Interviewer: The target is a DUF6916 domain-containing protein from Pseudomonas.

Target sequence: MTIESLLPLVGSCFVSQTSHGSMPLYLYSVEALDRRGLPEHFAAPLSLIFSGSTQQMMSQDNYLLEHAEIGSLKLFLVPVVAPGTAPRDSAHYYQALLS

Starting antibody Fv, numbered sequentially along each chain: VH: QVQLVQSGAEVKKPGSSVKVSCKASGYTFTGYLMHWVRQAPGQGLEWIGYIFWQSGKTEYNQKFKDKATITADESTNTAYMELSSLRSEDTAVYYCARFDHDEAYWGQGTLVTVSS VL: DIQMTQSPSTLSASVGDRVTITCSASSSVLVLHWYQQKPGKAPKLLIYTADNLASGVPARFSGSGSGTEFTLTISSLQPDDFATYYCHQERSKTWTFGQGTKVEVK

Modelled complex:
């Protein structure tokens, strides 16, 4: 997965099946992280932020996410604080790192 | 909290154009899409297109590519939809709409009447 | 392009009836919502992502389904439920609506 393939998907919905039903997660942002001295043949890691419903809370875990254009993707999601100027208490936010 | 307030009803002649506004309030709209939907009298809902607030990027239902132009002014939190070359078939209520995870926000609708 | 077909187009029912509305897609759908609309008003969200009840919506409403077949159920129809119902699919960032199902007084 490259940043160029993910940026067009910002604002689109990924769905994870949970014990409580279908959980919609919207891709909020994609950012390439600083390489921080990684060898040149390693790609910079990508930070994906997803936003989700305040009615449902996802714990830190591996989730199978489905997307209409890219199919199934297994991601380790970590709850994080709302990014930047995001409205308080408007959504729960989750991070996945891709390398 | 999020409210979408649209401009008032319009009566137009065939061949003219109209620009409908949708002012959003409540919170910062970064990272969100604004959609436009129409509903002709006695008919169903029909998706026109969206604009992504951050980039100004748009996508349209193919049916409306030559009819509608969607724009936004981030400084005033207002989205616009312009309809060109109006015909009687364009008579409808036009809605702006936004979907946030588990909430849907719809403007009150703008009636555009095209008659000779 | 995904086509969404609702069935039935019109349904006559009485208060207390169990009402079932279906939405069939021409190809697999991942994200589907249900709306209620009354004359002169904007649509109101009932069910998001197939089976999640929206905030403030009565528990008599429920949704189910996946893939190409989805169902909205009203367990015991109330006077406030006479309205038109739409399914709404979201593919990436594009939307498609079903043609609507009018639920009217028998």
């Amino acid at each position: 997965m490259t940043i160029e393939s993910l940026l067009p998907l910002v604002g689109s919905c990924f769905v994870s099946q949970t014990s409580h039903g279908s959980m919609p997660l919207y891709l909020y942002s994609v950012e390439a992280l600083d390489r921080r001295g990684l060898p040149e043949h390693f790609a910079a890691p990508l930070s994906l932020i997803f936003s989700g419903s305040t009615q449902q809370m996802m714990s830190q875990d591996n989730y199978l996410l489905e997307h209409a254009e890219i199919g199934s993707l297994k991601l380790f999601l970590v709850p994080v604080v709302a990014p930047g100027t995001a409205p308080r208490d408007s959504a729960h936010y989750y991070q996945a790192l891709l390398s | 909290q999020v409210q979408l307030v649209q401009s008032g009803a319009e009566v137009k002649k065939p061949g003219s154009s109209v620009k409908v506004s949708c002012k959003a309030s409540g919170y910062t709209f970064t990272g969100y899409l604004m959609h436009w939907v129409r509903q002709a009298p006695g008919q169903g809902l029909e998706w026109i297109g969206y604009i992504f607030w951050q980039s100004g990027k748009t996508e349209y239902n193919q049916k409306f590519k030559d009819k509608a132009t969607i724009t936004a002014d981030e400084s005033t939190n207002t989205a616009y939809m312009e309809l060109s070359s109006l015909r009687s078939e364009d008579t409808a209520v036009y809605y702006c709409a936004r979907f946030d995870h588990d909430e849907a926000y719809w403007g009150q609708g703008t009636l555009v009447t095209v008659s000779s | 392009d995904i086509q969404m077909t609702q069935s039935p187009s019109t349904l006559s029912a009485s208060v207390g009836d169990r009402v079932t509305i279906t939405c069939s897609a021409s190809s697999s759908v991942l994200v589907l919502h249900w709306y209620q609309q009354k004359p002169g008003k904007a649509p109101k969200l009932l069910i998001y992502t197939a089976d999640n009840l929206a905030s403030g919506v009565p528990a008599r409403f429920s949704g189910s389904g996946s893939g190409t077949e989805f169902t909205l159920t009203i367990s015991s129809l109330q006077p406030d439920d006479f309205a038109t119902y739409y399914c709404h699919q979201e593919r990436s960032k594009t939307w498609t609506f079903g043609q609507g199902t009018k639920v009217e007084v028998k």

All structures and binding changes discussed here are computed predictions, not experimental observations.

What happens with heavy-chain Y32->L and light-chain L53->Y and E90->F?

Designer: Predicted affinity is much lower, so the starting antibody remains the working design. Both tyrosine 32 and leucine 53 only grazed the target, whereas E90 hydrogen-bonded to target Y26, which phenylalanine cannot do. The variant has no reliable pose, so its contacts cannot tell us more.

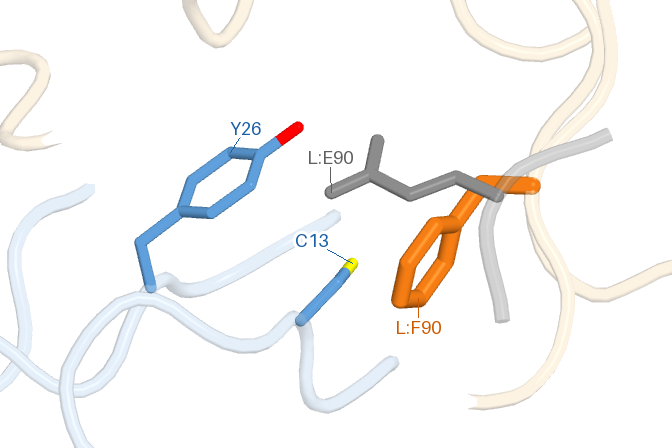
Light-chain E90->F near target C13 and Y26, with the old side chain gray, the new one orange and target residues blue. The close-ups each come from a single predicted structure, whose polar contacts are dashed; only those that persist from model to model count as bonds in the text.

Interviewer: And heavy-chain Q54->R with S55->Y?

Designer: The pair is predicted to strengthen binding and becomes the working design. Neither CDR-H2 position had a steady contact. Now arginine hydrogen-bonds to the backbone of target Y28, and tyrosine rests against target V10. The longer side chains seem to reach unused surface.

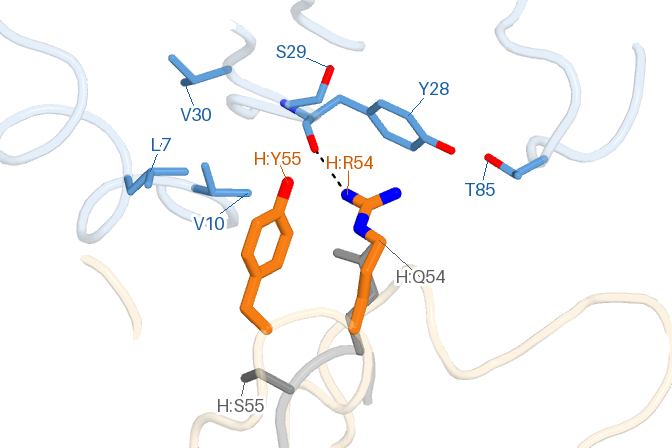
Heavy-chain Q54->R and S55->Y near target V10 and Y28.

Interviewer: What about heavy-chain Y32->V and light-chain S92->F?

Designer: They are predicted to weaken binding and are dropped. Phenylalanine adds target L9 and H67 to serine's contact with E69. But the short valine loses tyrosine's packing against target P87, and light-chain E90 stops packing against target Y26.

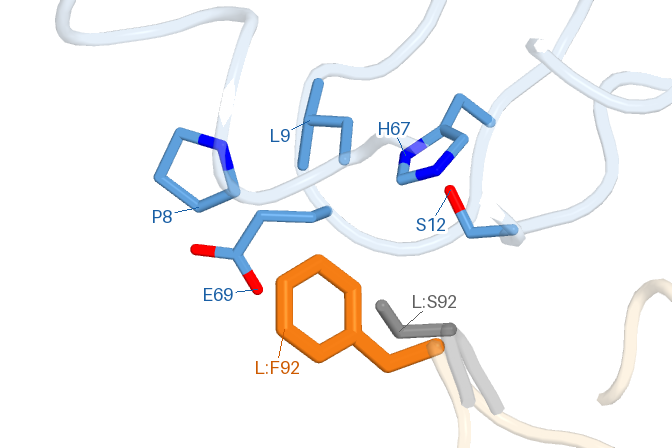
Light-chain S92->F near target L9, H67 and E69.

Interviewer: Suppose the heavy chain takes Y27->W, F52->L, Y55->F and D102->E.

Designer: That is predicted to destabilize the complex greatly, so nothing carries forward. Tryptophan leaves target P87, phenylalanine leaves target V10, and leucine only brushes V10. Glutamate still touches target S53 but lacks aspartate's hydrogen bonds to S53 and the T54 backbone. Even conservative replacements can disturb a fit.

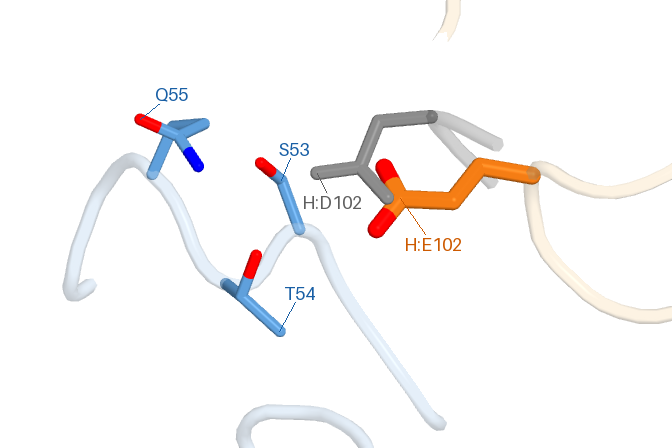
Heavy-chain D102->E near target S53 and T54.

Interviewer: How do heavy-chain L33->N and light-chain T49->S fare?

Designer: Predicted affinity is lower, and the working design stands. Asparagine trades packing on target G11 for a backbone hydrogen bond. Serine bonds to target S22 but loses threonine's contact with V15. The new bonds may not repay the lost packing, since polar groups must shed water to form them.

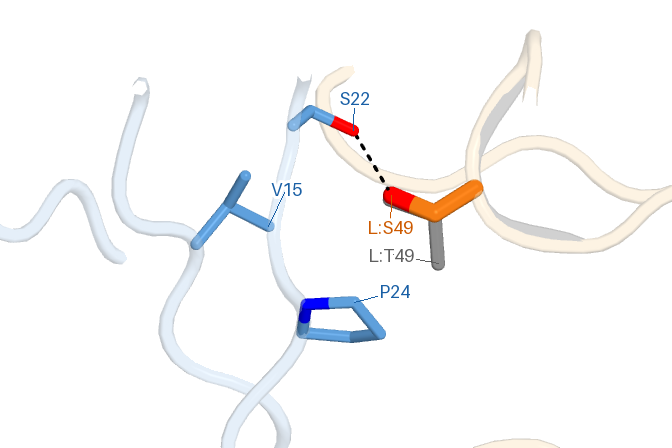
Light-chain T49->S near target V15, S22 and P24.

Interviewer: Take heavy-chain F52->L and K57->R with light-chain L32->F.

Designer: Predicted affinity is higher, and all three join the working design. Arginine hydrogen-bonds to the target L7 backbone and lies against P8, where lysine had no stable contact. Leucine keeps target V10 but gives up G11, and light-chain position 32 stays off the target. Heavy-chain Y32 also gains contacts with target Y28 and Y93. Arginine is a plausible contributor, though its effect is not isolated.

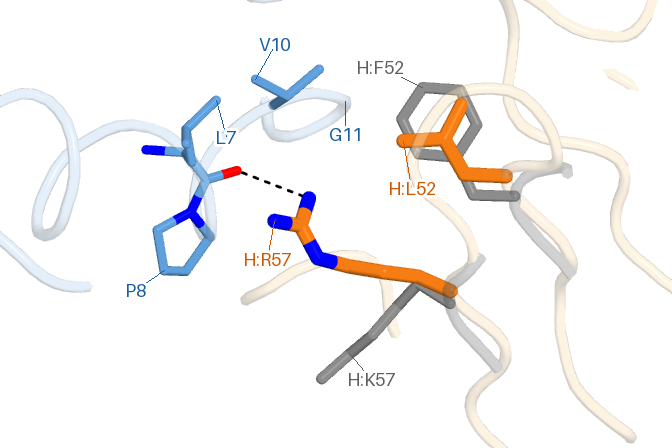
Heavy-chain F52->L and K57->R near target L7, P8, V10 and G11.

Interviewer: What comes of heavy-chain Y32->R with light-chain L30->Y, N52->H and A54->K?

Designer: The set is predicted to weaken binding sharply and is discarded. Arginine bonds to target S51 in place of tyrosine's contacts with Y28 and Y93. Light-chain Y30 exchanges target H67 for A68, histidine loses asparagine's bond to the target S22 backbone, and lysine finds no partner.

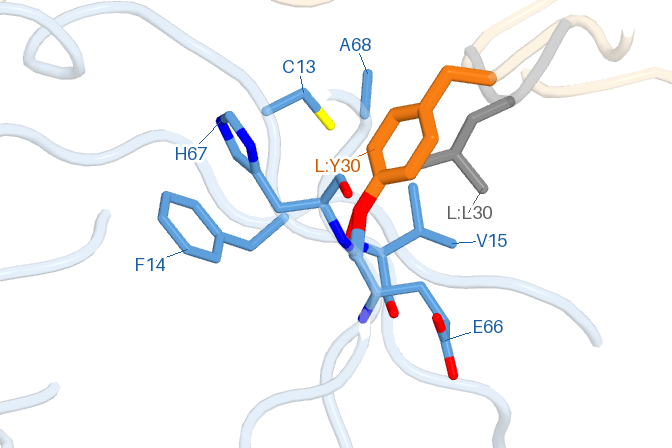
Light-chain L30->Y near target V15, E66, H67 and A68.

Interviewer: And heavy-chain L52->K, R54->T and D100->F, plus light-chain R91->N?

Designer: Predicted affinity is far lower, so we keep the working design. Lysine puts a charge by the hydrophobic target V10 and scarcely touches it, while threonine loses the bond to target Y28. Phenylalanine moves to target D89 and A91, abandoning aspartate's contacts with Y26 and S51. Asparagine preserves the contact with target A68.

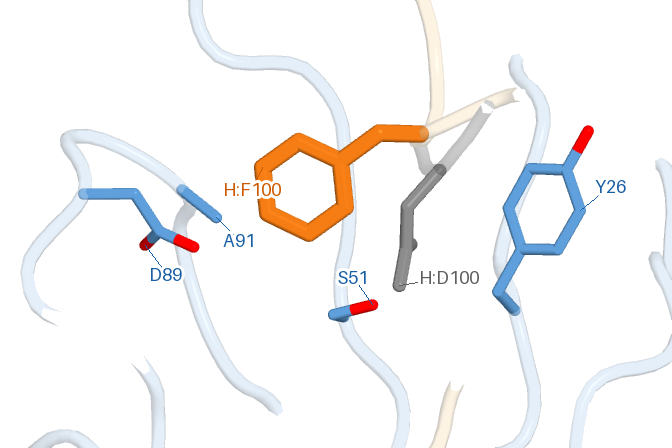
Heavy-chain D100->F near target Y26, S51, D89 and A91.

Interviewer: Next, heavy-chain Y55->W with light-chain E90->T and S92->R?

Designer: These are predicted to destabilize the complex strongly and are left out. Tryptophan adds a contact with target S29, and arginine forms a salt bridge with target E69. However, threonine loses glutamate's hydrogen bond and packing with target Y26, and heavy-chain R98 loses its salt bridge to target D89. Those losses may outweigh the gains.

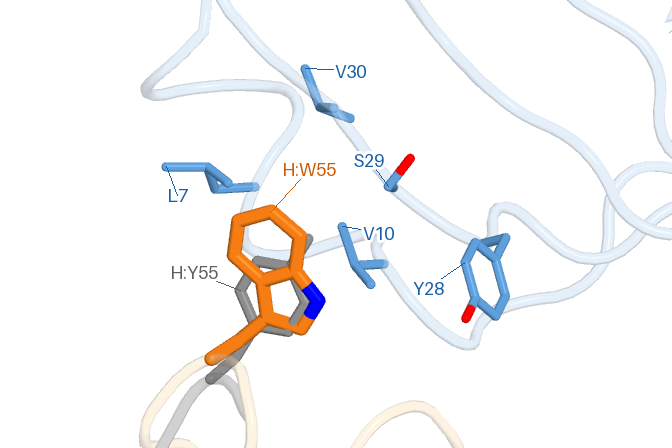
Heavy-chain Y55->W near target L7, V10 and S29.

Interviewer: What do heavy-chain R57->L and light-chain E90->L do?

Designer: Predicted affinity is much lower, and neither stays. Leucine side chains cannot make arginine's hydrogen bond to the target L7 backbone or glutamate's to target Y26. That is only a possible explanation, because the variant's placement on the target is uncertain.

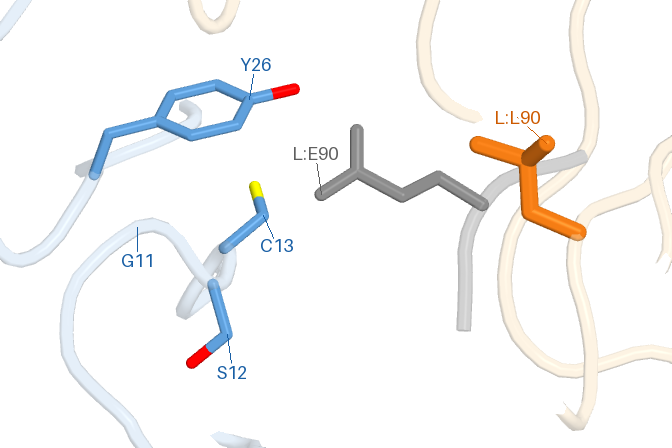
Light-chain E90->L, laid onto the earlier design's pose, near target C13 and Y26.

Interviewer: Consider heavy-chain Y55->H and E103->D with light-chain V31->I and K93->R.

Designer: They are predicted to weaken binding greatly and are not adopted. Arginine retains lysine's contacts, and isoleucine adds target V15 to C13. But histidine loses target L7 and only skims V10, and the shorter aspartate loses the bond to target T54. The whole pose also shifts, making blame hard to assign.

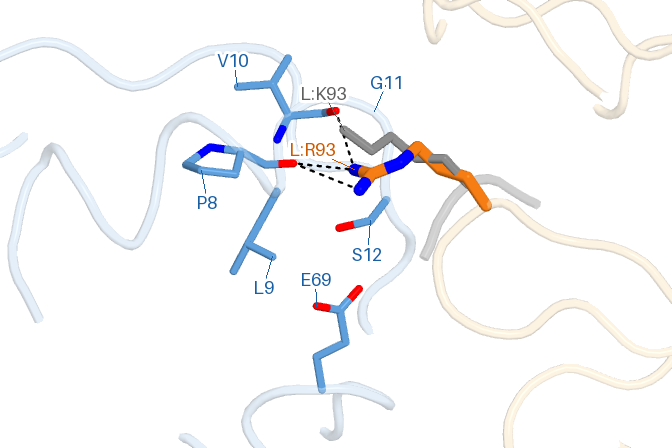
Light-chain K93->R near target P8, V10, G11 and S12.

Interviewer: How about heavy-chain G31->Y and R57->G with light-chain Y48->Q and K93->L?

Designer: Predicted affinity is far lower, leaving the working design unchanged. The new tyrosine gains packing on target Y28 and T85, but glycine gives up target L7 and P8, and glutamine hardly reaches target P24. Leucine still covers target G11 and S12, yet lacks lysine's amino group for bonding to the P8 and V10 backbone.

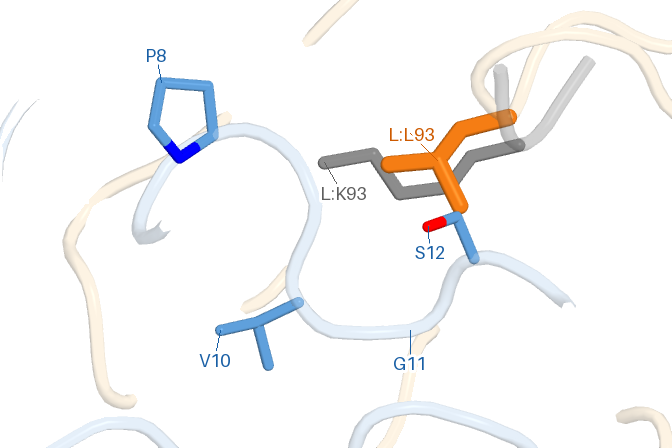
Light-chain K93->L near target P8, V10, G11 and S12.

Interviewer: And heavy-chain Y32->H with light-chain L30->V and S92->A?

Designer: The combination is predicted to weaken binding and is set aside. Valine keeps leucine's partners and adds target A68. Histidine, however, loses target Y28 and Y93, and alanine lacks the hydroxyl that bonded to target E69.

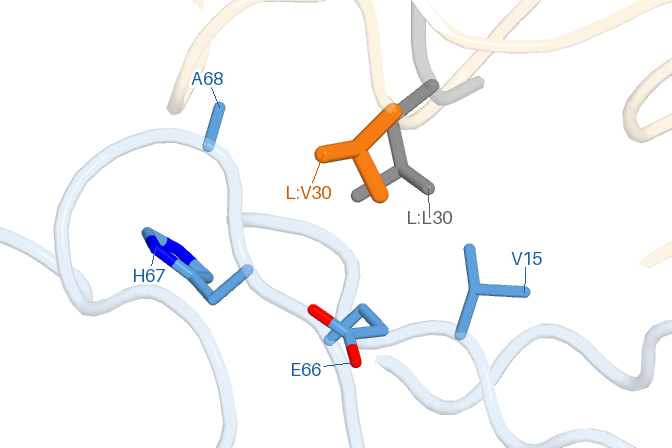
Light-chain L30->V near target V15, E66, H67 and A68.

Interviewer: What follows from heavy-chain R54->K and D102->L with light-chain N52->R?

Designer: They are predicted to destabilize the complex, so they go no further. Light-chain R52 adds bonds to target Q56 and the H20 backbone. Lysine keeps its predecessor's charge but loses target Y28, suggesting that charge alone is insufficient. Leucine packs against target S53 and Q55 but forfeits aspartate's hydrogen bonds to S53 and T54.

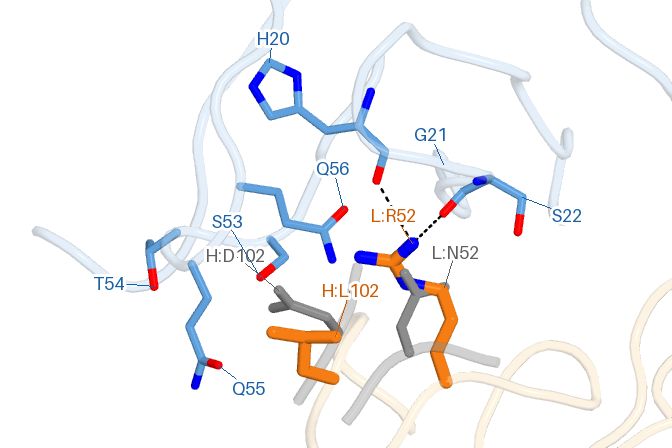
Heavy-chain D102->L and light-chain N52->R near target H20, S22, S53, T54 and Q56.

Interviewer: What if heavy-chain R54->Y is paired with light-chain K93->Y?

Designer: Predicted affinity is much lower, and both are rejected. Heavy-chain Y54 loses the bond to target Y28. Light-chain Y93 bonds to the backbone of target P8 and L9 instead of P8 and V10, and leaves G11. The rigid rings may fit less well than the flexible, basic side chains.

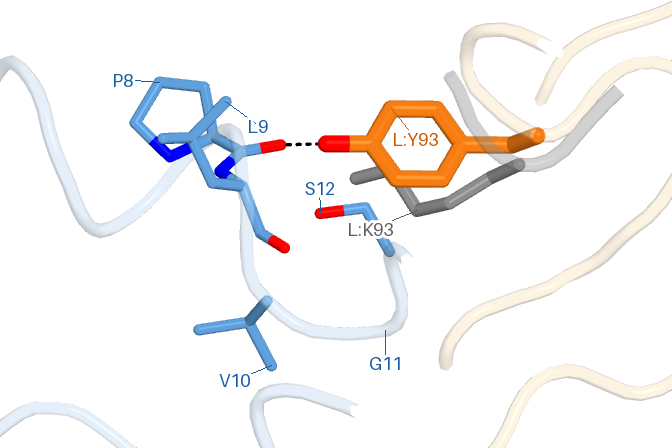
Light-chain K93->Y near target P8, L9, V10 and G11.

Interviewer: And L33->W, D100->M and E103->L in the heavy chain?

Designer: This step is predicted to weaken binding and is not kept. Tryptophan adds target Y26 to G11. In CDR-H3, though, methionine and leucine lose the hydrogen bonds to target S51 and T54, respectively. That hydroxyl-rich patch appears to suit polar partners at these positions.

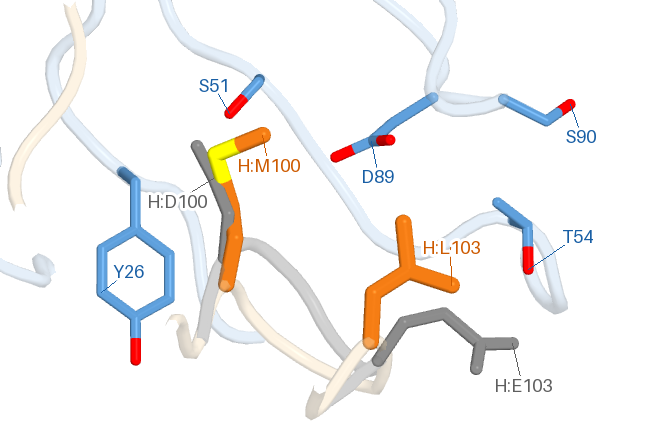
Heavy-chain D100->M and E103->L near target Y26, S51, T54 and S90.

Interviewer: What about heavy-chain L33->V and H101->P with light-chain D51->P and R91->K?

Designer: Together they are predicted to stabilize the complex and form the new working design. Heavy-chain P101 keeps histidine's packing on target S51, G52 and A91, adds Y26, and may stiffen CDR-H3. Valine and lysine retain target G11 and A68, while light-chain position 51 remains marginal. Heavy-chain T28 also gains a backbone hydrogen bond with target T85. No single replacement can claim the gain.

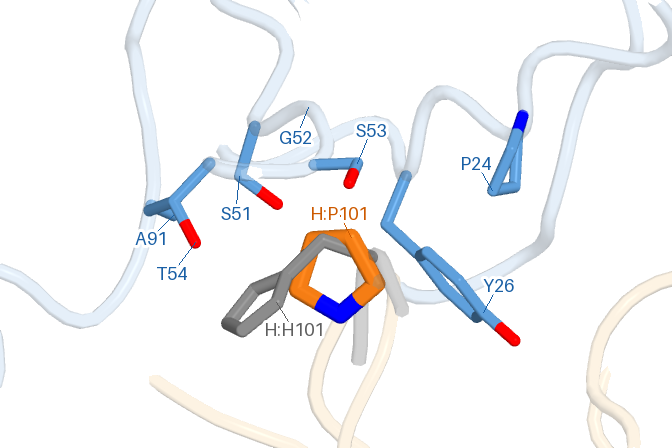
Heavy-chain H101->P near target Y26, S51, G52 and A91.

Interviewer: How do heavy-chain Y32->P and light-chain P51->V turn out?

Designer: Predicted affinity is far lower, and the working design holds. Proline loses tyrosine's packing on target Y28, A86 and P87 and its bond to Y93, and heavy-chain T28's bond to target T85 also goes. Light-chain position 51 had little contact to lose, so heavy-chain position 32 is the likelier cause.

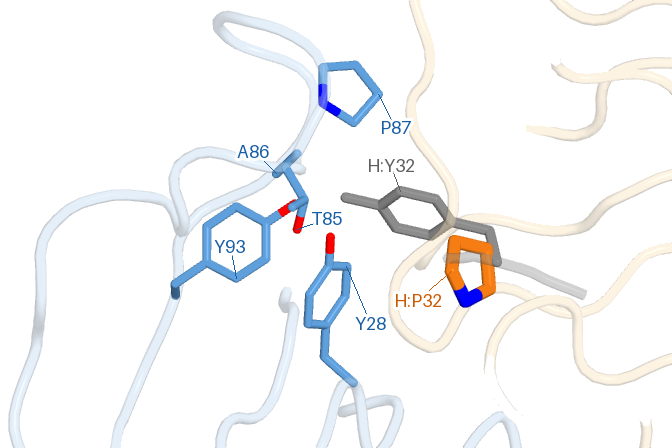
Heavy-chain Y32->P near target Y28, A86, P87 and Y93.

Interviewer: Which design is best overall?

Designer: The one carrying heavy-chain L33->V, F52->L, Q54->R, S55->Y, K57->R and H101->P with light-chain L32->F, D51->P and R91->K. Its predicted affinity is much higher than the starting antibody's, and its interface is confidently modelled.

Final sequence: VH: QVQLVQSGAEVKKPGSSVKVSCKASGYTFTGYVMHWVRQAPGQGLEWIGYILWRYGRTEYNQKFKDKATITADESTNTAYMELSSLRSEDTAVYYCARFDPDEAYWGQGTLVTVSS VL: DIQMTQSPSTLSASVGDRVTITCSASSSVLVFHWYQQKPGKAPKLLIYTAPNLASGVPARFSGSGSGTEFTLTISSLQPDDFATYYCHQEKSKTWTFGQGTKVEVK

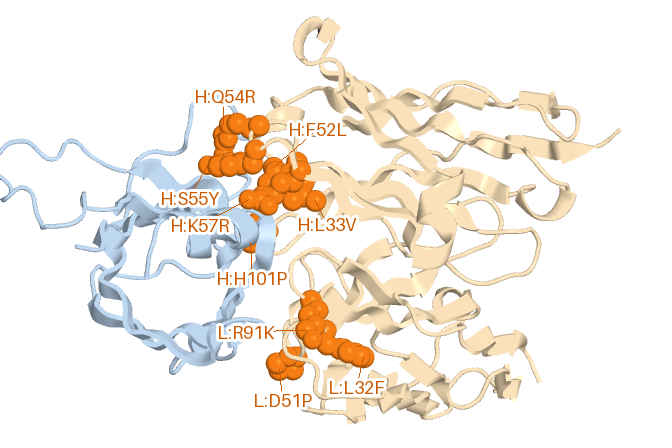
The final complex, with the target pale blue, the binder pale orange and side chains that differ from the start as orange spheres.

Interviewer: So what does this target want from a binder?

Designer: In the heavy chain, the predictions favor tyrosine at 32, covering target Y28 and P87 while bonding to Y93. They favor hydrophobic packing from L52 and Y55 on target V10, flanked by arginines at 54 and 57 that reach target Y28 and P8. In CDR-H3, compact P101 sits against target Y26, and D102 bonds to target S53 and T54.

In the light chain, they favor glutamate at 90 for target Y26 and lysine at 93 for the target P8 and V10 backbone, with L30, Y48 and T49 covering the surface around target V15 and P24.

Because replacements came in groups, these preferences are inferences. They argue against exchanging hydrogen-bonding acids for hydrophobic residues, removing the ring at heavy-chain 32, or assuming that a similar side chain or extra contacts will make up for a lost fit.